Design review of a minibinder against UDP-4-amino-4-deoxy-L-arabinose-oxoglutarate aminotransferase

The starting design was a 66-residue minibinder that sat against bacterial UDP-4-amino-4-deoxy-L-arabinose-oxoglutarate aminotransferase with two helices and the loop between them. All structures and binding effects described here were predicted from modelled interfaces, and none was measured.

Target sequence: MKVDFFRHGLGPDDAAAIADVLATPFLTSGAVGRKVEAQLAAYYDLPHALLTNSWTNGAVAVLLALGVGPGDEVIIPAMTFIATANVVKLVGATPVMADVDPGTLLLTAESIAAAITPRTRAVVPVHLYGQMCDMRAIRAMVDRHHASGGGRIAIVEDCAHCFEGRRVGERPGRHSDVACFSFYATKAITCGEGGGVICRDDDLAQAIREARLHGMSAAAADRFAGGHYNHWDQPRLGTKANLPDLLAALLPPQIERIDSLLPERERQAQRYLDAFKGSGLRVPTEDDGVRHARHLFPVGVPAGFRDEAITLLNEAGVGVTVNYRAVAEMTYYRGLGYRPEETPVAALWGSQTFTLPLFPGLSEQEQDHVIAAMERHILPRL

Starting design: SEKREKLIEAAEKFLDALLKHLAYEEYPNMLSSGYDAEELQAEADKRFSELISYAIQIKREEAENS

The two are predicted to dock like this:
Amino acid sequence: MKVDFFRHGLGPDDAAAIADVLATPFLTSGAVGRKVEAQLAAYYDLPHALLTNSWTNGAVAVLLALGVGPGDEVIIPAMTFIATANVVKLVGATPVMADVDPGTLLLTAESIAAAITPRTRAVVPVHLYGQMCDMRAIRAMVDRHHASGGGRIAIVEDCAHCFEGRRVGERPGRHSDVACFSFYATKAITCGEGGGVICRDDDLAQAIREARLHGMSAAAADRFAGGHYNHWDQPRLGTKANLPDLLAALLPPQIERIDSLLPERERQAQRYLDAFKGSGLRVPTEDDGVRHARHLFPVGVPAGFRDEAITLLNEAGVGVTVNYRAVAEMTYYRGLGYRPEETPVAALWGSQTFTLPLFPGLSEQEQDHVIAAMERHILPRL
Amino acid sequence: SEKREKLIEAAEKFLDALLKHLAYEEYPNMLSSGYDAEELQAEADKRFSELISYAIQIKREEAENS
Repeated sequence: MKVDFFRHGLGPDDAAAIADVLATPFLTSGAVGRKVEAQLAAYYDLPHALLTNSWTNGAVAVLLALGVGPGDEVIIPAMTFIATANVVKLVGATPVMADVDPGTLLLTAESIAAAITPRTRAVVPVHLYGQMCDMRAIRAMVDRHHASGGGRIAIVEDCAHCFEGRRVGERPGRHSDVACFSFYATKAITCGEGGGVICRDDDLAQAIREARLHGMSAAAADRFAGGHYNHWDQPRLGTKANLPDLLAALLPPQIERIDSLLPERERQAQRYLDAFKGSGLRVPTEDDGVRHARHLFPVGVPAGFRDEAITLLNEAGVGVTVNYRAVAEMTYYRGLGYRPEETPVAALWGSQTFTLPLFPGLSEQEQDHVIAAMERHILPRL
Repeated sequence: SEKREKLIEAAEKFLDALLKHLAYEEYPNMLSSGYDAEELQAEADKRFSELISYAIQIKREEAENS
């Protein structure tokens, strides 16, 4: 038996959504995208949602809208995907890598507070693997920093791994200035290539909308309002990050069903947890009151064994990957002077971890094969 | 209709091929089938062409019936 690392969960209902858009005369009107934006806003009970063509480009538009640029610092977790650091560099700011909690591997209010400088303009908490950060604690710390005379710090939630997750009953977006999502092919909700942002503030939402499309102040339709040509303007720097209607059309059926899919994902995750209990395998800890989105199932082995463990599992027909080597280990960031030893929790985890298959439609038989391979080849070596 | 059912089927085949290709780009050594990047791209292109052909057929028939 072979078990792939990932399979998508799209089916005929999702295909019908594409088919219906292709049957219309207006493929580029933006009406589908605006309807999906309203649906996302309603899901999070926030006034604004904006579709983007990726998490990365959405986050760039957010940072541009916040006025983050050269001379500014942005605090990110040391354990994350490289895009978190890259978007900071792309706007000309400096990523400041803060270490993570040794149990949860999440950025904490304490680690953020220790990393703040006079140049800090934003922090990017990452809901790694599907567990939300303690956003109440982070918001409270940022607010105390400002109340004591510090500069304003924007909170940019990285929700690439966490669409339907909750913490103490709260969804993403409650305690941040903006939350950013990925709808890439491997995400719980996918349109192949896509992303989104949500926020509360009207002015920030308008700034992001402008930054998403060249920085322009007016849509094409507004150019002829009132029976005459109205000139567009460019109030801010922007990029090209809009999502086409054809791709946006995939999102509504998935948004409608996502909460109903979580019990199966939780059952899959619990089967792994039960099988590995007491084995010595490192598994990230879970805080009280968390509804984990179960996006990825990472495990940790002794660092000297990790690459061999991946080989043994691949030979047993189990597809696994690494999420993630620490960002400071990457050649680009080492060349900028980042040192993994300065964030030792992230560096250690990055040397120990690989990710087991966890995806829609992973069967009990497939999961039994993964568990058996772990029990035969990995767990005895711990 | 039969034409709409064919369009949905073509769209499903395209989505499957596209998402396999994109997943391979992220996880190239983690898929157990002997995927070749050129074969995945070619399959996605084929299914896209088929999907567009069915969509054009439907629009042509709508124009003829209006």

The binder's first helix ran along target A15, A16, I18 and A19, then reached target loops around H8 and Y184 to T186. The connecting loop lay beside target K2, D4 and F5, and the second helix met target L22 and T24.

The first variant was L18→F + M30→Q + L31→V. In the first helix, L18 had no stable partner on the target. In the loop, M30 packed against target F5 and paired with its backbone, while L31 touched target D4. The prediction was that these replacements made the binder more potent at binding the target. F18 reached target G192, and Q30 touched target D4 and hydrogen-bonded to the F5 backbone. V31 made a backbone hydrogen bond to target D4 and nestled against target N314, G317, V318 and G319. Fuller packing probably helped, since glycines leave backbone exposed for a side chain to cover, but no single replacement could be credited. All three were carried forward.

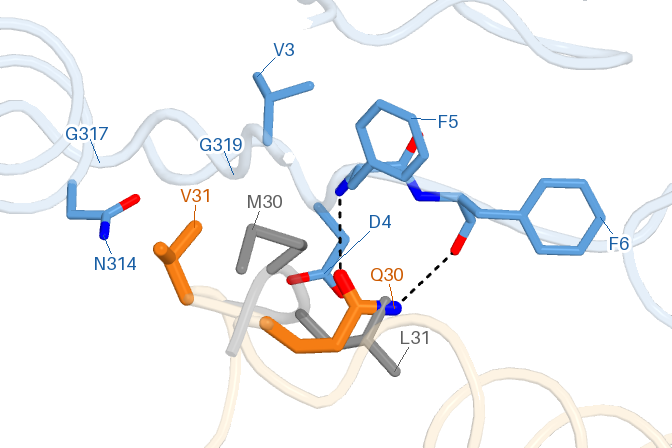
L31→V and M30→Q near target D4, F5, N314 and G319, with the old binder laid onto the new pose, old side chains gray, new ones orange and target residues blue. In every panel, a dashed line is a polar contact in that particular model; only those that persist from model to model count as bonds in the text.

Next came A11→H + N29→H + S32→H. A11 rested on target A15, N29 grazed the target around N314, and S32 hydrogen-bonded to target D4. The combination greatly weakened predicted binding and was dropped. The binder could not be placed reliably, so any explanation was tentative, but histidine may have been too bulky where alanine sat against the target helix.

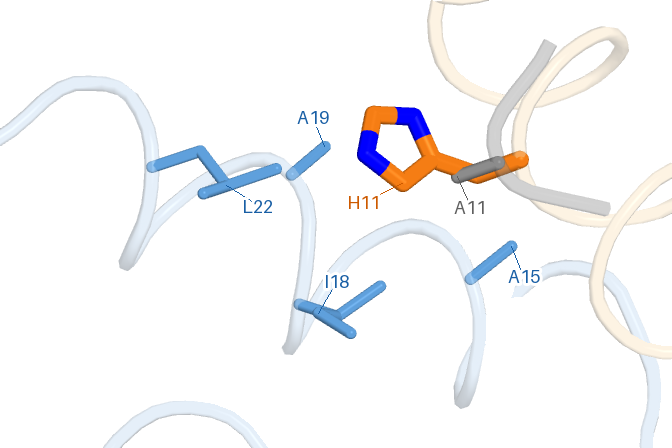
A11→H beside target A15, I18, A19 and L22.

In E25→F + E26→D + K59→Y, the old E25 brushed target Y184, and E26 packed against target Y184 and T186, hydrogen-bonding to the latter. K59 hydrogen-bonded to the backbone of target L22 and T24 and touched target A23. Set against the best design so far, this variant was predicted to bind more weakly. F25 found no lasting contact, D26 kept only target Y184, and Y59 lay on target P25. Aspartate was probably too short to reach T186, and losing lysine's backbone bonds may have added to the cost.

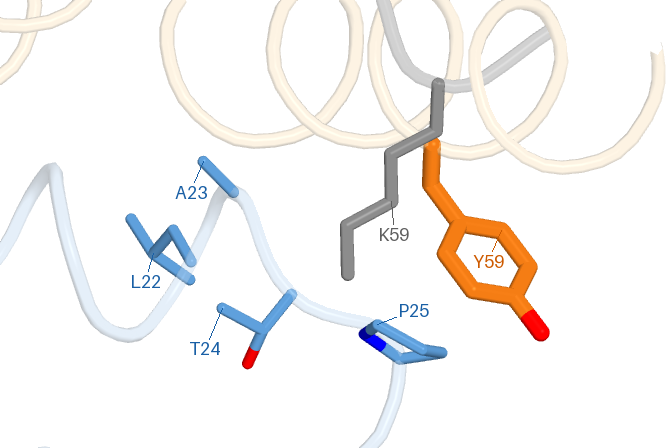
K59→Y beside target L22, A23, T24 and P25.

Binder L22→F replaced a first-helix leucine that sat among target Y184, A185, G192 and E193, with a backbone hydrogen bond to Y184. In silico, affinity declined relative to the best design so far. Phenylalanine kept that bond and most of the packing but lost target G192, and the binder's loop contacts shifted. The flat ring apparently fitted this site less well than leucine.

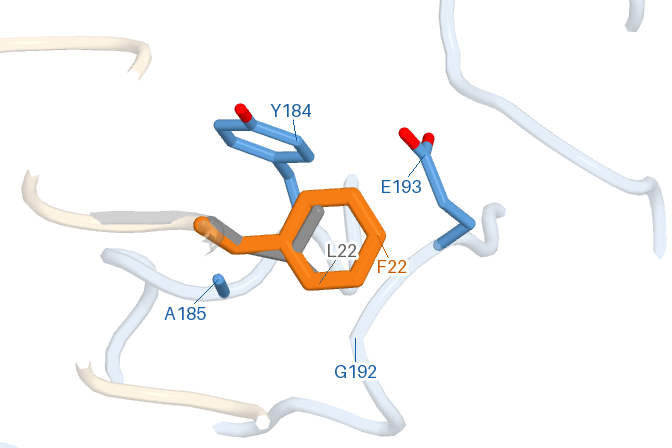
Binder L22→F among target Y184, A185, G192 and E193.

L19→T + S32→A + A55→S touched both helices and the loop. L19 packed against target H8, L10 and A185, S32 bonded to target D4 through both side chain and backbone, and A55 skimmed target L22. The variant was computed to bind about as strongly as the best design so far and was not kept. T19 lost target L10, A32 retained only the backbone bond, and S55 gained a hydrogen bond to the backbone of target L22. That gain may have offset the losses, or each change may have mattered little.

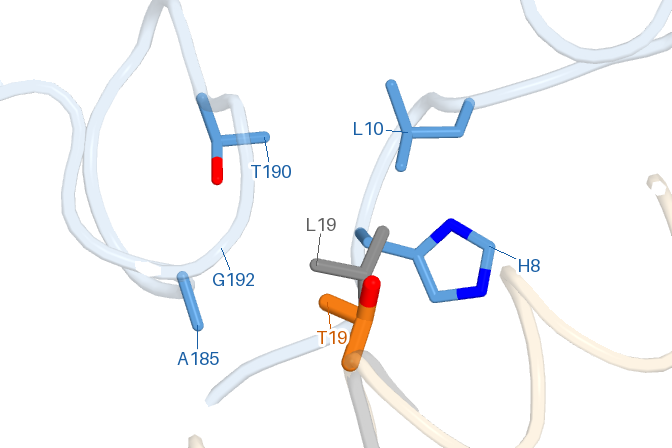
L19→T with target H8, L10, A185, T190 and G192.

The next variant was L7→M + Y27→E + V31→T. L7 touched target A19, Y27 lay against target F5, T186 and T321, and V31 linked target D4 with the patch around N314. Modelling suggested a far less potent binder than the best design so far. M7 kept its contact, but E27 only grazed target T321 and T31 only grazed target N314. Binder E26 also lost hold of target T186. Putting polar groups in place of an aromatic ring and a methyl probably loosened the loop's packing.

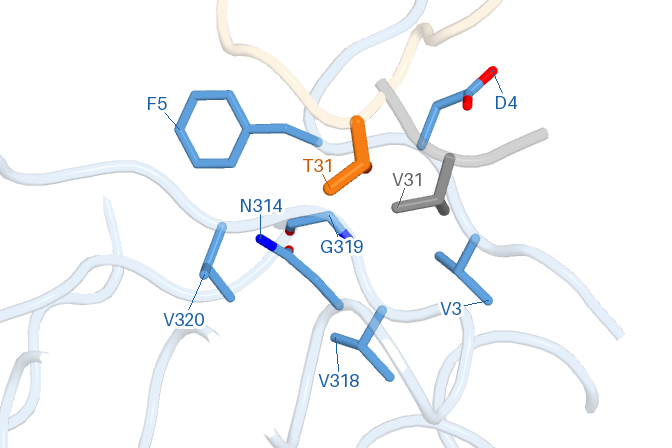
V31→T near target D4, F5, N314, V318 and G319.

S53→D altered a second-helix serine that made no persistent contact with the target. It had essentially no effect on predicted binding and was not adopted. Aspartate found no partner either, so the added charge presumably lay outside the interface.

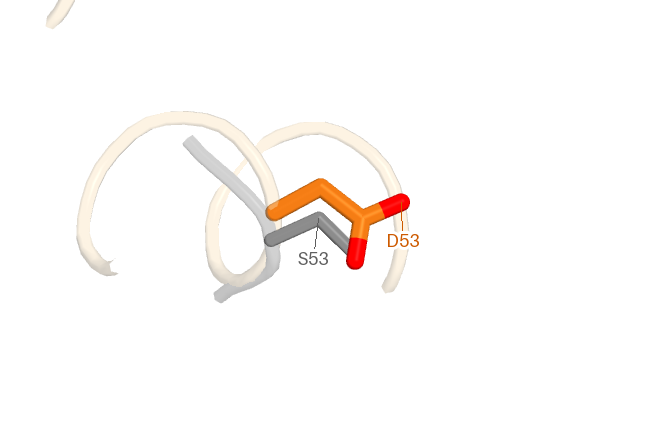
S53→D, with no target residue close enough to be drawn.

Binder L22→I returned to the leucine lying among target Y184, A185, G192 and E193. Compared with the best design so far, the modelled variant bound more weakly. Like phenylalanine, isoleucine lost target G192 while keeping the other partners, and binder A23 and E26 lost packing on target F6 and T186, respectively. Since even an isomer fell short, the site appeared to depend on leucine's shape as well as its hydrophobicity.

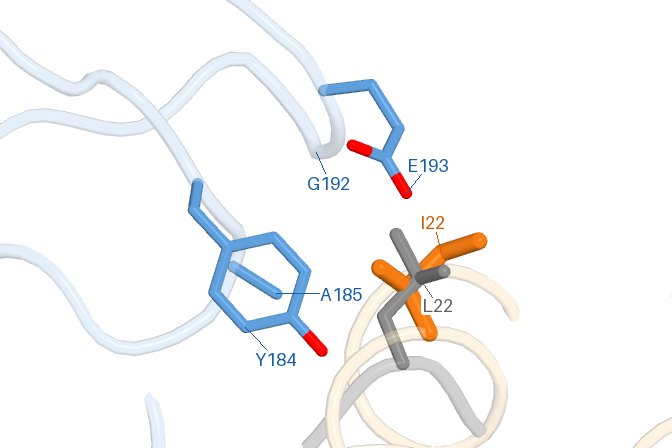
Binder L22→I among target Y184, A185, G192 and E193.

A11→Y changed only the alanine resting on target A15. Computed affinity fell sharply relative to the best design so far. As with the histidine-containing variant, no trustworthy bound arrangement emerged. This time position 11 alone was responsible, plausibly because a ring kept the two helices from lying close together.

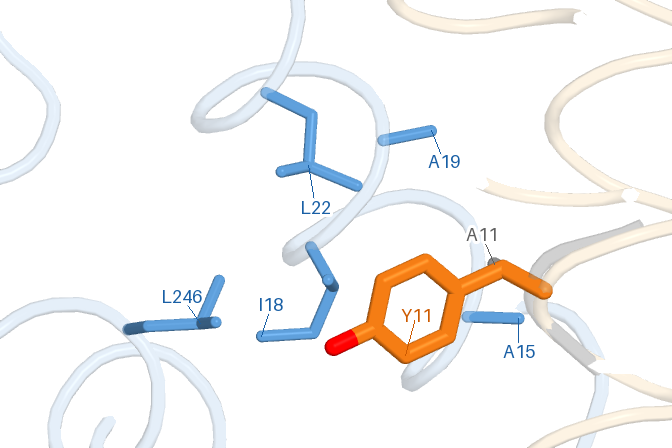
A11→Y with target A15, I18, A19, L22 and L246.

E26→T + Y27→I + S32→F replaced the glutamate bonded to target T186, the tyrosine against target F5, T186 and T321, and the serine bonded to target D4. This variant was expected to bind far less strongly than the best design so far. T26 hydrogen-bonded to target Y184 and I27 kept target F5 and T321, but neither reached T186. F32 touched target D4 without hydrogen-bonding to it. The new contacts probably could not make up for releasing T186 and losing the polar grip on D4.

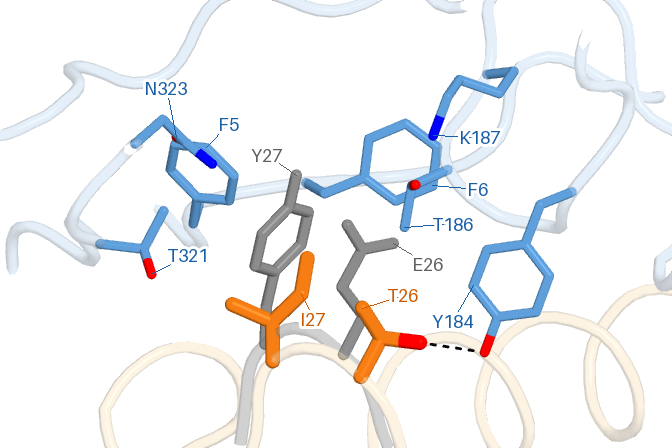
Y27→I and E26→T near target F5, Y184, T186 and T321.

E12→Y replaced a first-helix glutamate that lay against target P12 and A15. The prediction pointed to a more potent binder than the best design so far. Tyrosine kept both partners and added target G11, while binder L15 gained target L10 and binder I8 lost target A15. An aromatic face probably suited this glycine and proline surface better than a carboxylate did. Y12 was carried forward.

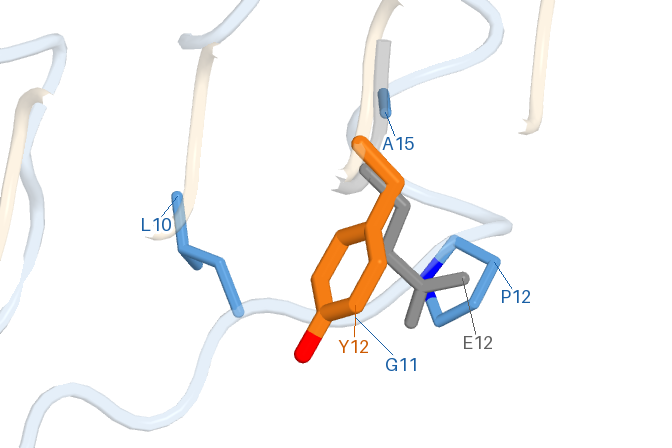
E12→Y beside target L10, G11, P12 and A15.

F14→W + H21→M + E25→R also lay in the first helix. F14 lightly touched target I18, H21 had no regular partner, and E25 brushed target Y184. Together the replacements improved predicted binding. W14 packed against target I18, which binder L15 gave up. M21 remained without a partner, and R25 only skimmed target Y184 and E193. The larger ring and a positive charge near E193 were both plausible contributors, though their effects were not separated. All three were kept.

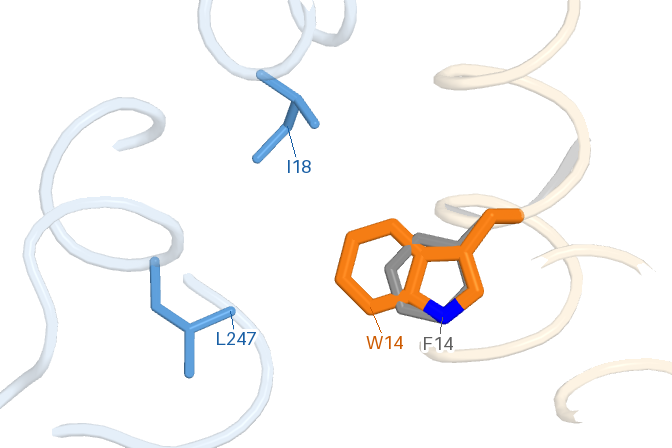
F14→W with target I18 and L247.

In A11→L + Q30→G + S32→D, the old A11 sat against target A15 and I18, Q30 touched target D4, and S32 hydrogen-bonded to that same aspartate. Against the best design so far, predicted binding was much weaker. L11 contacted target I18, A19 and L22, G30 just reached target N314, and D32 made a backbone hydrogen bond to target K2 instead of D4. Binder W14 and F18 lost their packing. Leucine may have displaced the helix, consistent with the other large residues tried there, but a more flexible loop and repulsion from D4 could also have contributed.

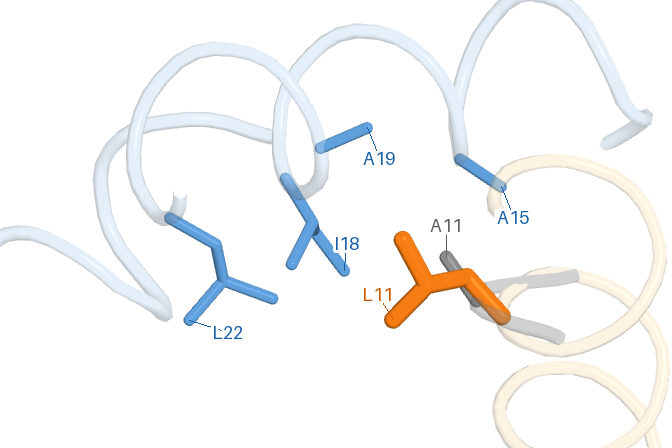
A11→L beside target A15, I18, A19 and L22.

K20→T replaced a first-helix lysine in glancing contact with target H8. In silico, affinity was on par with the best design so far, and the lysine stayed. Threonine touched H8 just as lightly, suggesting a peripheral position. Contacts at binder Q30 and V31 rearranged, but similar shifts had accompanied both neutral and weaker variants, so they explained little.

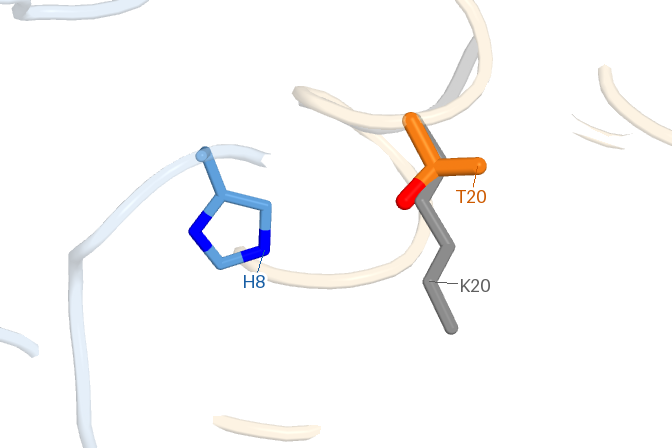
K20→T beside target H8.

The best design overall carried E12→Y + F14→W + L18→F + H21→M + E25→R + M30→Q + L31→V. It was predicted to bind far better than the start, and its interface was modelled with confidence.

Final design: SEKREKLIEAAYKWLDAFLKMLAYREYPNQVSSGYDAEELQAEADKRFSELISYAIQIKREEAENS

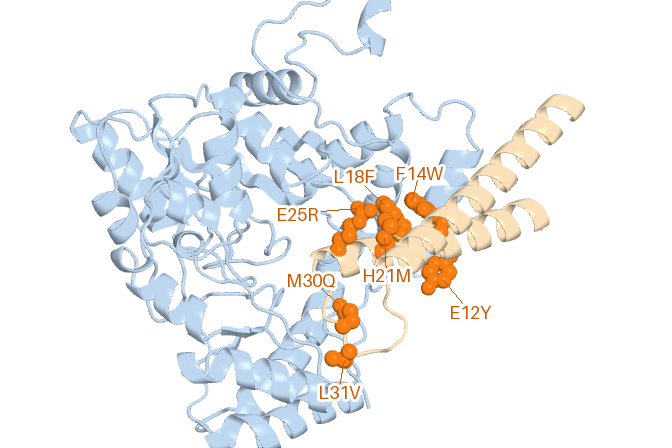
The final complex, with the target pale blue, the binder pale orange and side chains that differ from the start as orange spheres.

The predictions favored a closely packed first helix, with a small alanine at binder position 11 against target A15 and I18, tyrosine at 12 over target G11 and P12, and leucine at 22 between target Y184 and G192. On the less direct evidence of combined replacements, they also favored aromatics at 14 and 18 against target I18 and G192, E26 and Y27 reaching target T186, valine at 31 near target V318, a small uncharged residue at 32 beside target D4, and K59 bonding to the target backbone. They disfavored bulk at position 11, phenylalanine or isoleucine at 22, and combinations that shortened E26, removed the ring of Y27, made V31 polar or put an acid beside target D4.